Redesigning a minibinder against Arabidopsis homoarginine-6-hydroxylase

The target surface covered by this binder centered on a loop of mixed chemistry, with a proline and a tyrosine at one end, glutamates in the middle, and a lysine and an arginine toward the other end. Around it lay more charged residues and an exposed phenylalanine. The target was homoarginine-6-hydroxylase 2-ODD-C23.2 from Arabidopsis thaliana, and the binder was a helical protein of 114 residues.

Target sequence: MVIYHRKVVFTYVRAKRFYHFLNIEMVTDFKSLLPVIDISPLLAKCDDFDMAEDAGVVEVVGKLDRACRDVGFFYVIGHGISDDLINKVKEMTHQFFELPYEEKLKIKITPTAGYRGYQRIGVNFTSGKQDMHEAIDCYREFKQGKHGDIGKVLEGPNQWPGNPQEYKDLMEKYIKLCTDLSRNILRGISLALGGSPYEFEGKMLRDPFWVMRIIGYPGVNQENVIGCGAHTDYGLLTLINQDDDKTALQVKNVDGDWIPAIPIPGSFICNIGDMLTILSNGVYQSTLHKVINNSPKYRVCVAFFYETNFEAEVEPLDIFKEKHPRKETSQVAKRVVYGQHLINKVLTTFANLVENS

Starting binder: DERVKRLIEFAEELLKEAEELIKNGDLEEAIKAAEWLLLEVKYLIFLARMLMEQGDLEAARRLLQLATELINLAQEIVDLALKLNPDSEEAKRLLEEVKKLIDRLEQLLEEIKN

Structure prediction before any mutation:
Amino acid sequence: MVIYHRKVVFTYVRAKRFYHFLNIEMVTDFKSLLPVIDISPLLAKCDDFDMAEDAGVVEVVGKLDRACRDVGFFYVIGHGISDDLINKVKEMTHQFFELPYEEKLKIKITPTAGYRGYQRIGVNFTSGKQDMHEAIDCYREFKQGKHGDIGKVLEGPNQWPGNPQEYKDLMEKYIKLCTDLSRNILRGISLALGGSPYEFEGKMLRDPFWVMRIIGYPGVNQENVIGCGAHTDYGLLTLINQDDDKTALQVKNVDGDWIPAIPIPGSFICNIGDMLTILSNGVYQSTLHKVINNSPKYRVCVAFFYETNFEAEVEPLDIFKEKHPRKETSQVAKRVVYGQHLINKVLTTFANLVENS
Amino acid sequence: DERVKRLIEFAEELLKEAEELIKNGDLEEAIKAAEWLLLEVKYLIFLARMLMEQGDLEAARRLLQLATELINLAQEIVDLALKLNPDSEEAKRLLEEVKKLIDRLEQLLEEIKN
Repeated sequence: MVIYHRKVVFTYVRAKRFYHFLNIEMVTDFKSLLPVIDISPLLAKCDDFDMAEDAGVVEVVGKLDRACRDVGFFYVIGHGISDDLINKVKEMTHQFFELPYEEKLKIKITPTAGYRGYQRIGVNFTSGKQDMHEAIDCYREFKQGKHGDIGKVLEGPNQWPGNPQEYKDLMEKYIKLCTDLSRNILRGISLALGGSPYEFEGKMLRDPFWVMRIIGYPGVNQENVIGCGAHTDYGLLTLINQDDDKTALQVKNVDGDWIPAIPIPGSFICNIGDMLTILSNGVYQSTLHKVINNSPKYRVCVAFFYETNFEAEVEPLDIFKEKHPRKETSQVAKRVVYGQHLINKVLTTFANLVENS
Repeated sequence: DERVKRLIEFAEELLKEAEELIKNGDLEEAIKAAEWLLLEVKYLIFLARMLMEQGDLEAARRLLQLATELINLAQEIVDLALKLNPDSEEAKRLLEEVKKLIDRLEQLLEEIKN
């Protein structure tokens, strides 16, 4: 029987020509598909103190639990962010990356810019292998001195493109919406783990840092070009807004197979990160994923990373240690200092960028 | 127990921080603190309901009393913010949240009496 409601099937059929054939065939191959979760019942109640008892929320929470225990990746629909905004983010990003190289370099990443800005094709490496993409790195802005000496290297404003002119205002609106959406999904995930809705909004988590990578993958004339090498995400939750006419993202499932994350128009792809693995006491595992490009067409991906507070010392939450006790000795549940790790990655990445320039 | 104890300690710390922000005239940061106070109230209400279901009415009452202190301070911040900027959408949203939480808190305190 179909594992999704008529509404979900109807959305697929309406949203994409490519999926016209896939919708006919989707009933036949469930191992190759990521879960599709309509979170609208969760969002309708996520600000209510009675949300944990709502039947619609309970249903979404069950789907989140299954997705996070299995592959750790899922599509999010019913998220309330307009198609116009989602598409404008990608369209304006395309416009920026199409500019002459000299124009893009006006916002190049530098230490004096707080390690924020543009990186040209070929300067990023994952596990020692070159990633064939260009990017803009953005981080949450914060007041001078807020995060002490460690945070000092990231002080200052993001470097937003001036062309298109509306880019900054669009992206700041988008970031606010992604921050709110991520928080609300995490309330569902908190319930899925058996906690209150607010377990990911405690002292070290309620003022989240965020990272945004605005990524352009040049078109290729050969197969299996590495756009981004295999990795897990470091934070809590990632929202991916990608071009909808090319499949390049691959996700490693629990059987060890790489499965394609076929774009669904109007959805986000959502996945869990390393900090969520730690906080959940290992119940949810962050998932290896990579970008393999086989298309002659330029492809944009805007990734929003919802993180902990900058100063967070991340360890398993007590409620999840109680509800999901570990039965074997494990080194995975050790405490991690988020901001220190982030700064180390930022400095290492920049040193490598200078070396390879 | 230990989780409840840490939540109480965090709530008291947040009270002190919010009072200092108001005293120093850092209204924008004080509004942020008000939002966090209300989030802590939601935590305390959730835990109080669990304790009431378990029959530990004295612990539940203590959490609700602390929640009342947090709400009162959050309301002071929100009222000040609206006095200084009546068009603040953030302060208006927080005011509506304060009203909902006060109503819920009064309901729970009345249930404990019975």

Every structure and outcome here was computed, so the effects are plausible predictions that no measurement has confirmed. Each candidate was made from the best design so far, called the baseline, and compared with it. Replacements always refer to the binder.

1. F10->M + E13->Y altered the first helix, where F10 rested against target K203 and R206, and E13 formed a salt bridge with K203. The candidate ranked slightly worse and was dropped. M10 kept only the K203 contact, and Y13 found no stable partner. Losing the charge pair or the packing against R206 may explain the decline, but the two effects could not be separated.

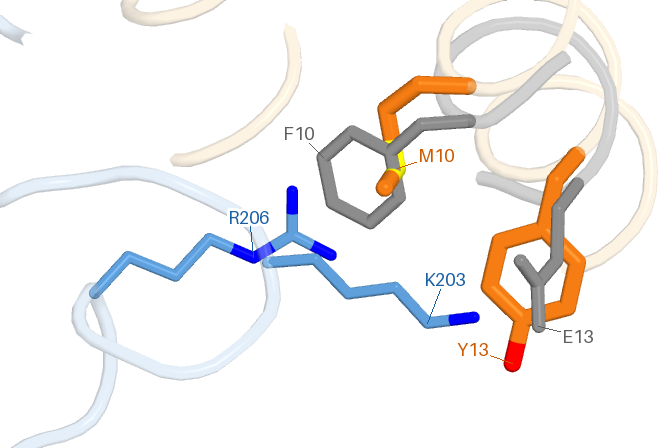
F10->M + E13->Y beside target K203 and R206, with old side chains in gray, new ones in orange and target residues in blue. Each close-up shows one of several predicted models, with close polar atoms joined by dashes; the text goes by what most predictions agree on, which may be fewer bonds.

2. F10->L + E13->D + E17->W changed the same two neighbors of target K203, along with E17, which had no lasting contact. The prediction was essentially level, and the baseline stayed. L10 leaned on K203, the shorter acid D13 only grazed it, and W17 did not engage the target. Binder Y43 also lost its packing against target Y198. The contacts did not explain why these losses cost so little.

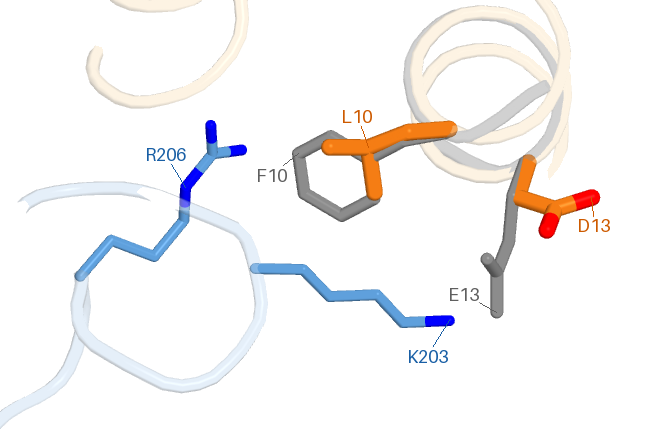
F10->L + E13->D with target K203 and R206.

3. L66->A + L73->A + L80->A trimmed three leucines of the third helix, none in steady contact with the target. The candidate ranked about the same and was not kept. The alanines also stayed out of the interface, while binder R3 and R6 lost their contacts with target I319 and D318, respectively. Those contacts may have contributed little.

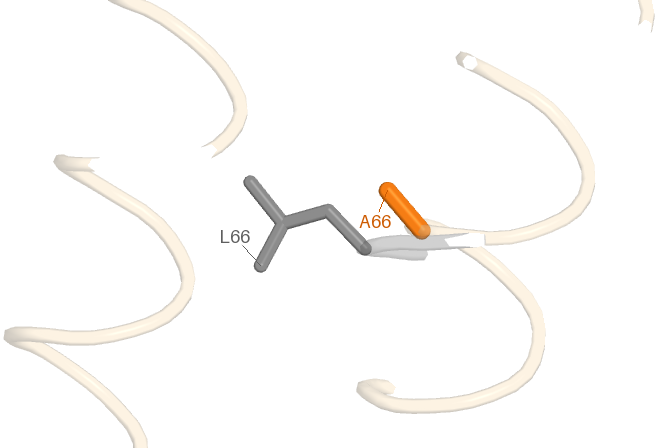
L66->A, with no target residue near enough to be drawn.

4. F10->I + E17->Y replaced the ring lying on target K203 and R206, together with the unengaged glutamate. By the model, this candidate was more likely to bind, and it became the baseline. I10 merely brushed R206, Y17 had no steady partner, and binder R3 left target I319. These sparser contacts did not account for the gain, and neither replacement could be credited alone.

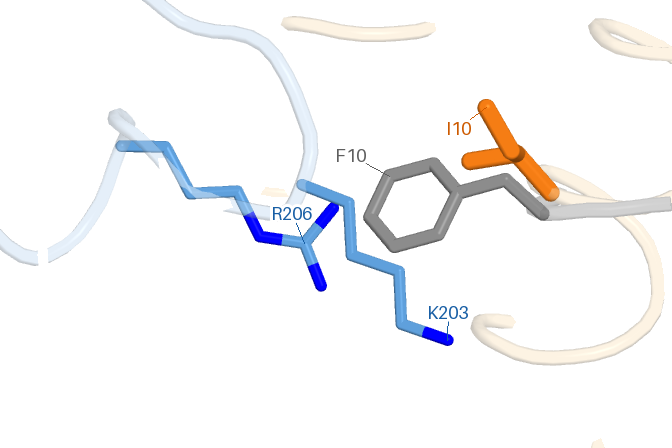
F10->I next to target K203 and R206.

5. I10->Y + E13->L + Y17->E changed the light contact with target R206, the salt bridge to target K203 and the free tyrosine. Predicted affinity was slightly lower, so the baseline held. Y10 lay against both basic residues and hydrogen-bonded to R206, and E17 paired with R206, but L13 scarcely reached K203. As in candidate 1, removing the acid at position 13 accompanied a small decline, suggesting that its charge was useful.

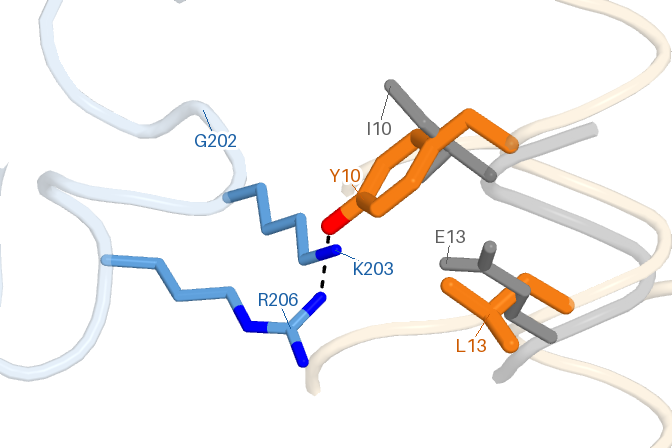
I10->Y + E13->L with target G202, K203 and R206.

6. I10->E + Y17->D + L47->A put two acids on the first helix and shortened a leucine on the second. Of the old residues, only I10 touched the target, lightly, at R206. The result was a near tie, and the replacements were discarded. None of the new side chains made a steady contact. Elsewhere, gains such as a salt bridge from binder R3 to target E199 may have offset lost packing on target S196 and F49. Acids placed near a basic patch did not automatically pair with it.

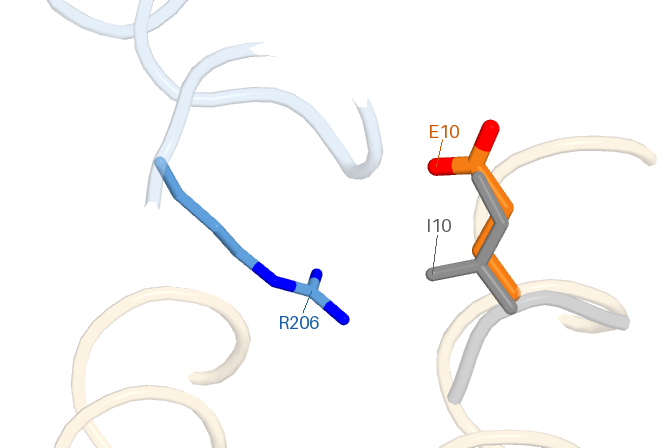
I10->E near target R206.

7. I10->R + Y17->E + L47->A varied the same positions, again starting from only a glancing contact between I10 and target R206. This candidate came out slightly behind in the prediction and was set aside. R10 and A47 had no stable partners, and E17 just skimmed target K203 and R206. Binder R6 and K42 gained polar contacts, but the bridge from binder E13 to K203 disappeared, as did packing on target D207 and S196. Those losses may have tipped the balance.

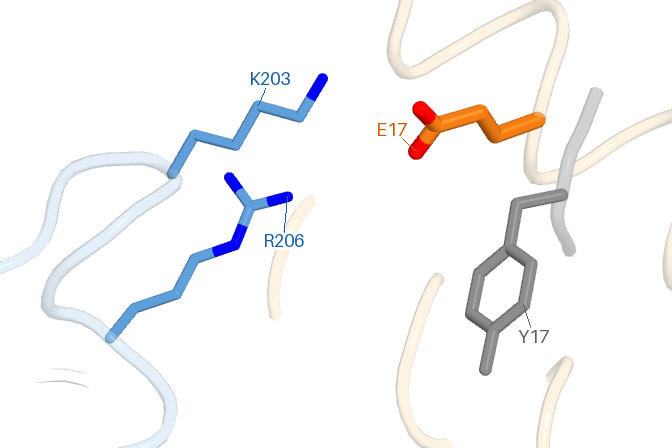
Y17->E with target K203 and R206.

8. I10->L + Y17->E + A30->L exchanged the isoleucine that brushed target R206 and two residues with no regular target contact. The candidate was inferior by the score and went no further. L10 settled against target K203 and binder R3 returned to target I319, while E17 and L30 stayed unengaged. Nothing in these contacts clearly explained the decline.

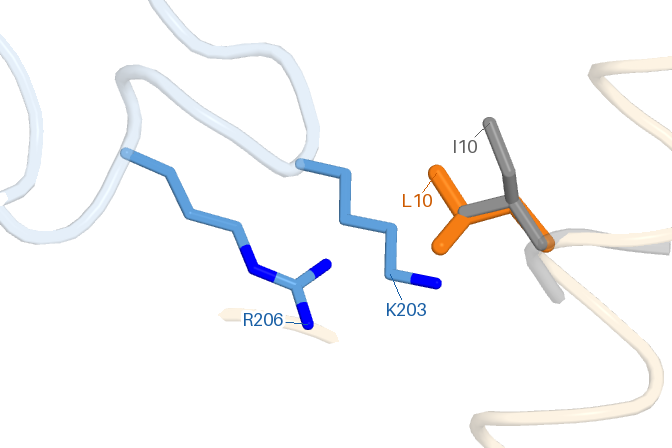
I10->L beside target K203 and R206.

9. I10->A + Y17->E + A30->L + L47->E replaced four residues whose only target contact was the faint one from I10 to R206. Predicted affinity was far higher, and all four replacements entered the baseline. E17 now formed a salt bridge with R206. Binder R6 gained contacts with target D318 and E322, and binder E29 paired with target K143. A10 and L30 made no steady contact, and E47 sat near the like charge of target E199. Since candidate 8 also carried E17 and L30, the difference lay at position 10, position 47 or both. One possible reading is that this combination let the helices settle where several charge pairs could form.

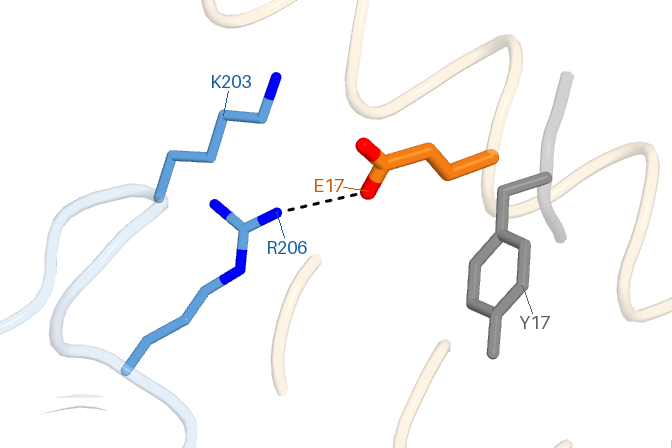
Y17->E alongside target K203 and R206.

10. E35->D + L39->I + E47->Y reworked the second helix. E35 had no steady partner, L39 lay against target Y198 and E201, and E47 was close to target E199. The candidate ranked better and was carried forward. D35 remained free and I39 preserved the packing, while Y47 rested on target S196 and hydrogen-bonded to E199. Trading charge repulsion for a hydrogen bond was a plausible source of the gain, though it was not tested alone. The improvement came even as binder R49 and R104 lost their salt bridges to target D50.

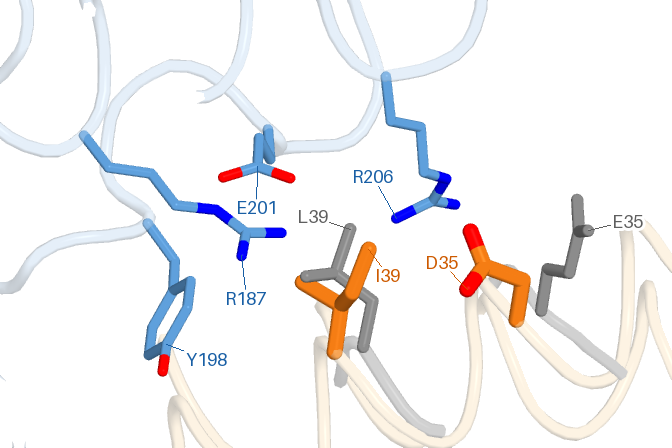
E35->D + L39->I with target R187, Y198, E201 and R206.

11. E40->D + L101->A shortened two side chains that only grazed the target, E40 at R206 and L101 at F49. The model made this candidate slightly less likely to bind, and it was not adopted. Yet D40 formed a salt bridge with R206, binder A101 and I45 packed against F49, and the bridges to target D50 returned. The added contacts left the small decline unexplained.

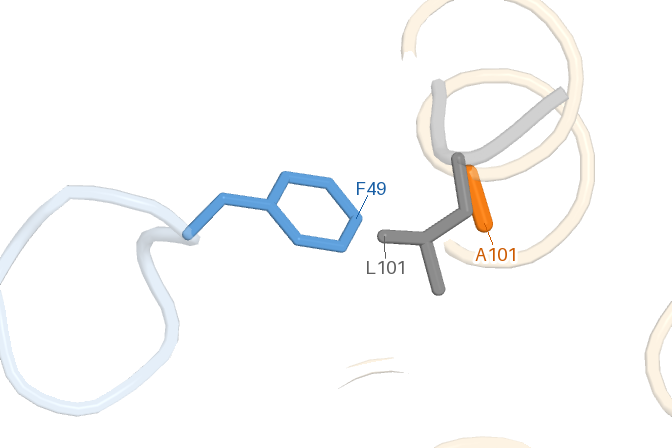
L101->A next to target F49.

12. D1->S + A10->R + L101->A changed two residues without steady target contacts and the leucine at the edge of target F49. The candidate came out slightly ahead in the prediction and became the baseline. S1 stayed free. R10 hydrogen-bonded to the backbone of target Y198 and E201 and lay on G202, despite the nearby positive charge of target R206. Binder A101 and I45 met F49, and binder E40 paired with R206, although binder Y43 let go of target E199. Arginine can reach backbone carbonyls and donate hydrogen bonds to them, which may have helped. It had made no such bonds in candidate 7, so its role probably depended on the surrounding sequence.

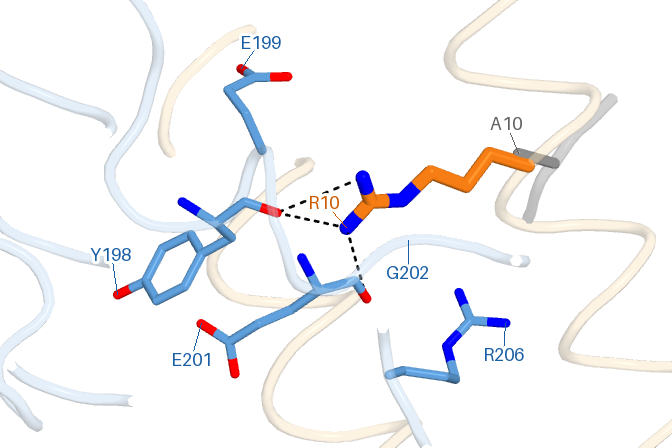
A10->R with target Y198, E199, E201, G202 and R206.

13. E40->D, on its own, shortened the acid now paired with target R206. Predicted affinity was about unchanged, and E40 was retained. D40 made the same salt bridge, suggesting that either acid could reach the flexible arginine.

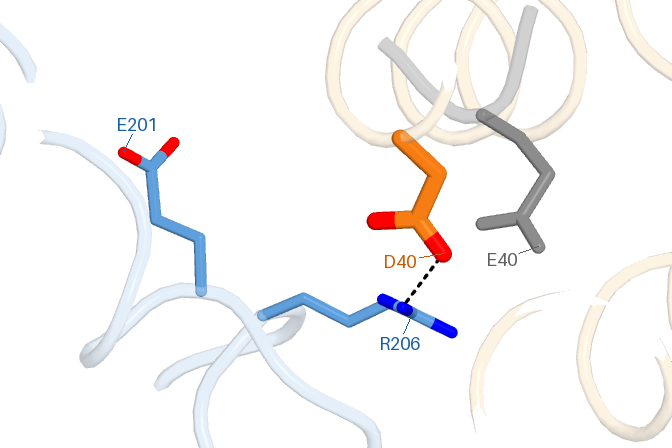
E40->D beside target E201 and R206.

14. I45->F put an aromatic ring in place of the isoleucine resting on target F49. The candidate ranked level with the baseline and was not kept. F45 also lay against F49, joined by binder K100. However, binder R49 lost its bridges to target D50 and E53, and binder R10 lost its bond to the backbone of target E201. Any benefit from extra packing may have been canceled by these polar losses.

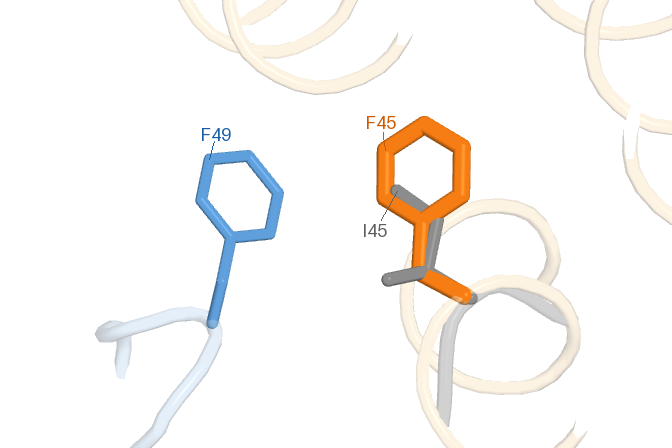
I45->F with target F49.

15. E40->D + L80->A shortened the partner of target R206 and a third-helix leucine outside the interface. The prediction hardly moved, and the baseline stood. D40 again paired with R206 and A80 made no steady contact, while binder D26 lost a salt bridge to target K143. This agreed with the tolerance seen at these positions in candidates 3 and 13.

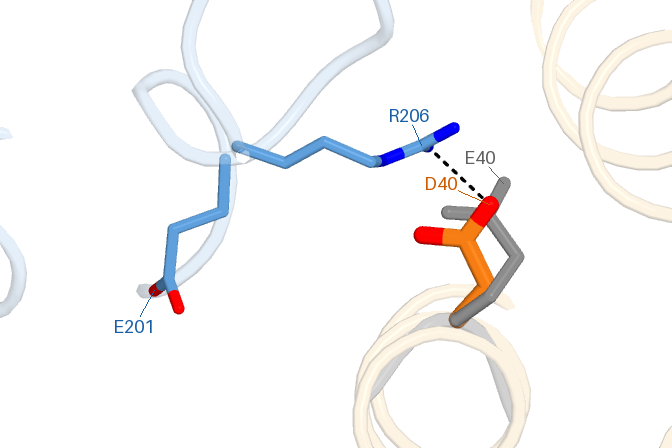
E40->D near target E201 and R206.

The best design overall was candidate 12, which ranked far better than the start and had a confidently predicted interface. Its net replacements were D1->S + F10->R + A30->L + E35->D + L39->I + L47->Y + L101->A, with position 17 back at its original glutamate.

Final binder: SERVKRLIERAEELLKEAEELIKNGDLEELIKAADWLLIEVKYLIFYARMLMEQGDLEAARRLLQLATELINLAQEIVDLALKLNPDSEEAKRLLEEVKKAIDRLEQLLEEIKN

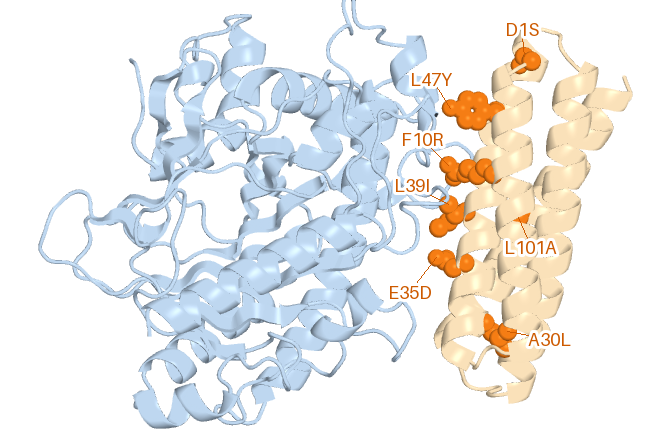
The final complex, with the target in pale blue, the binder in pale orange and side chains that differ from the start as orange spheres.

For this target, the predictions favored a hydrophobic and aromatic second helix bordered by matching charges. Binder W36 covered target R206 and D207, binder I39 and Y43 met target Y198, and binder F46 lay over target G195 to P197, although those three aromatics were never varied. At binder position 47, the favored design had a tyrosine able to pack and donate a hydrogen bond. Binder I45 and A101 gave target F49 nonpolar partners, with no predicted benefit from a larger ring at 45.

Around that center, the predictions favored binder acids at 13 for target K203, at 17 and 40 for target R206, and at 29 for target K143. Binder arginines at 3 and 6 faced the acidic patch of target D318 and E322, and those at 49 and 104 faced that of target D50 and E53. Position 10 depended on context: alanine and a backbone-binding arginine both appeared in leading designs, while large nonpolar side chains brought no consistent advantage. The predictions argued, tentatively, against removing the acid at 13, against keeping an acid at 47 when tyrosine could serve, and against judging a replacement by added contacts alone.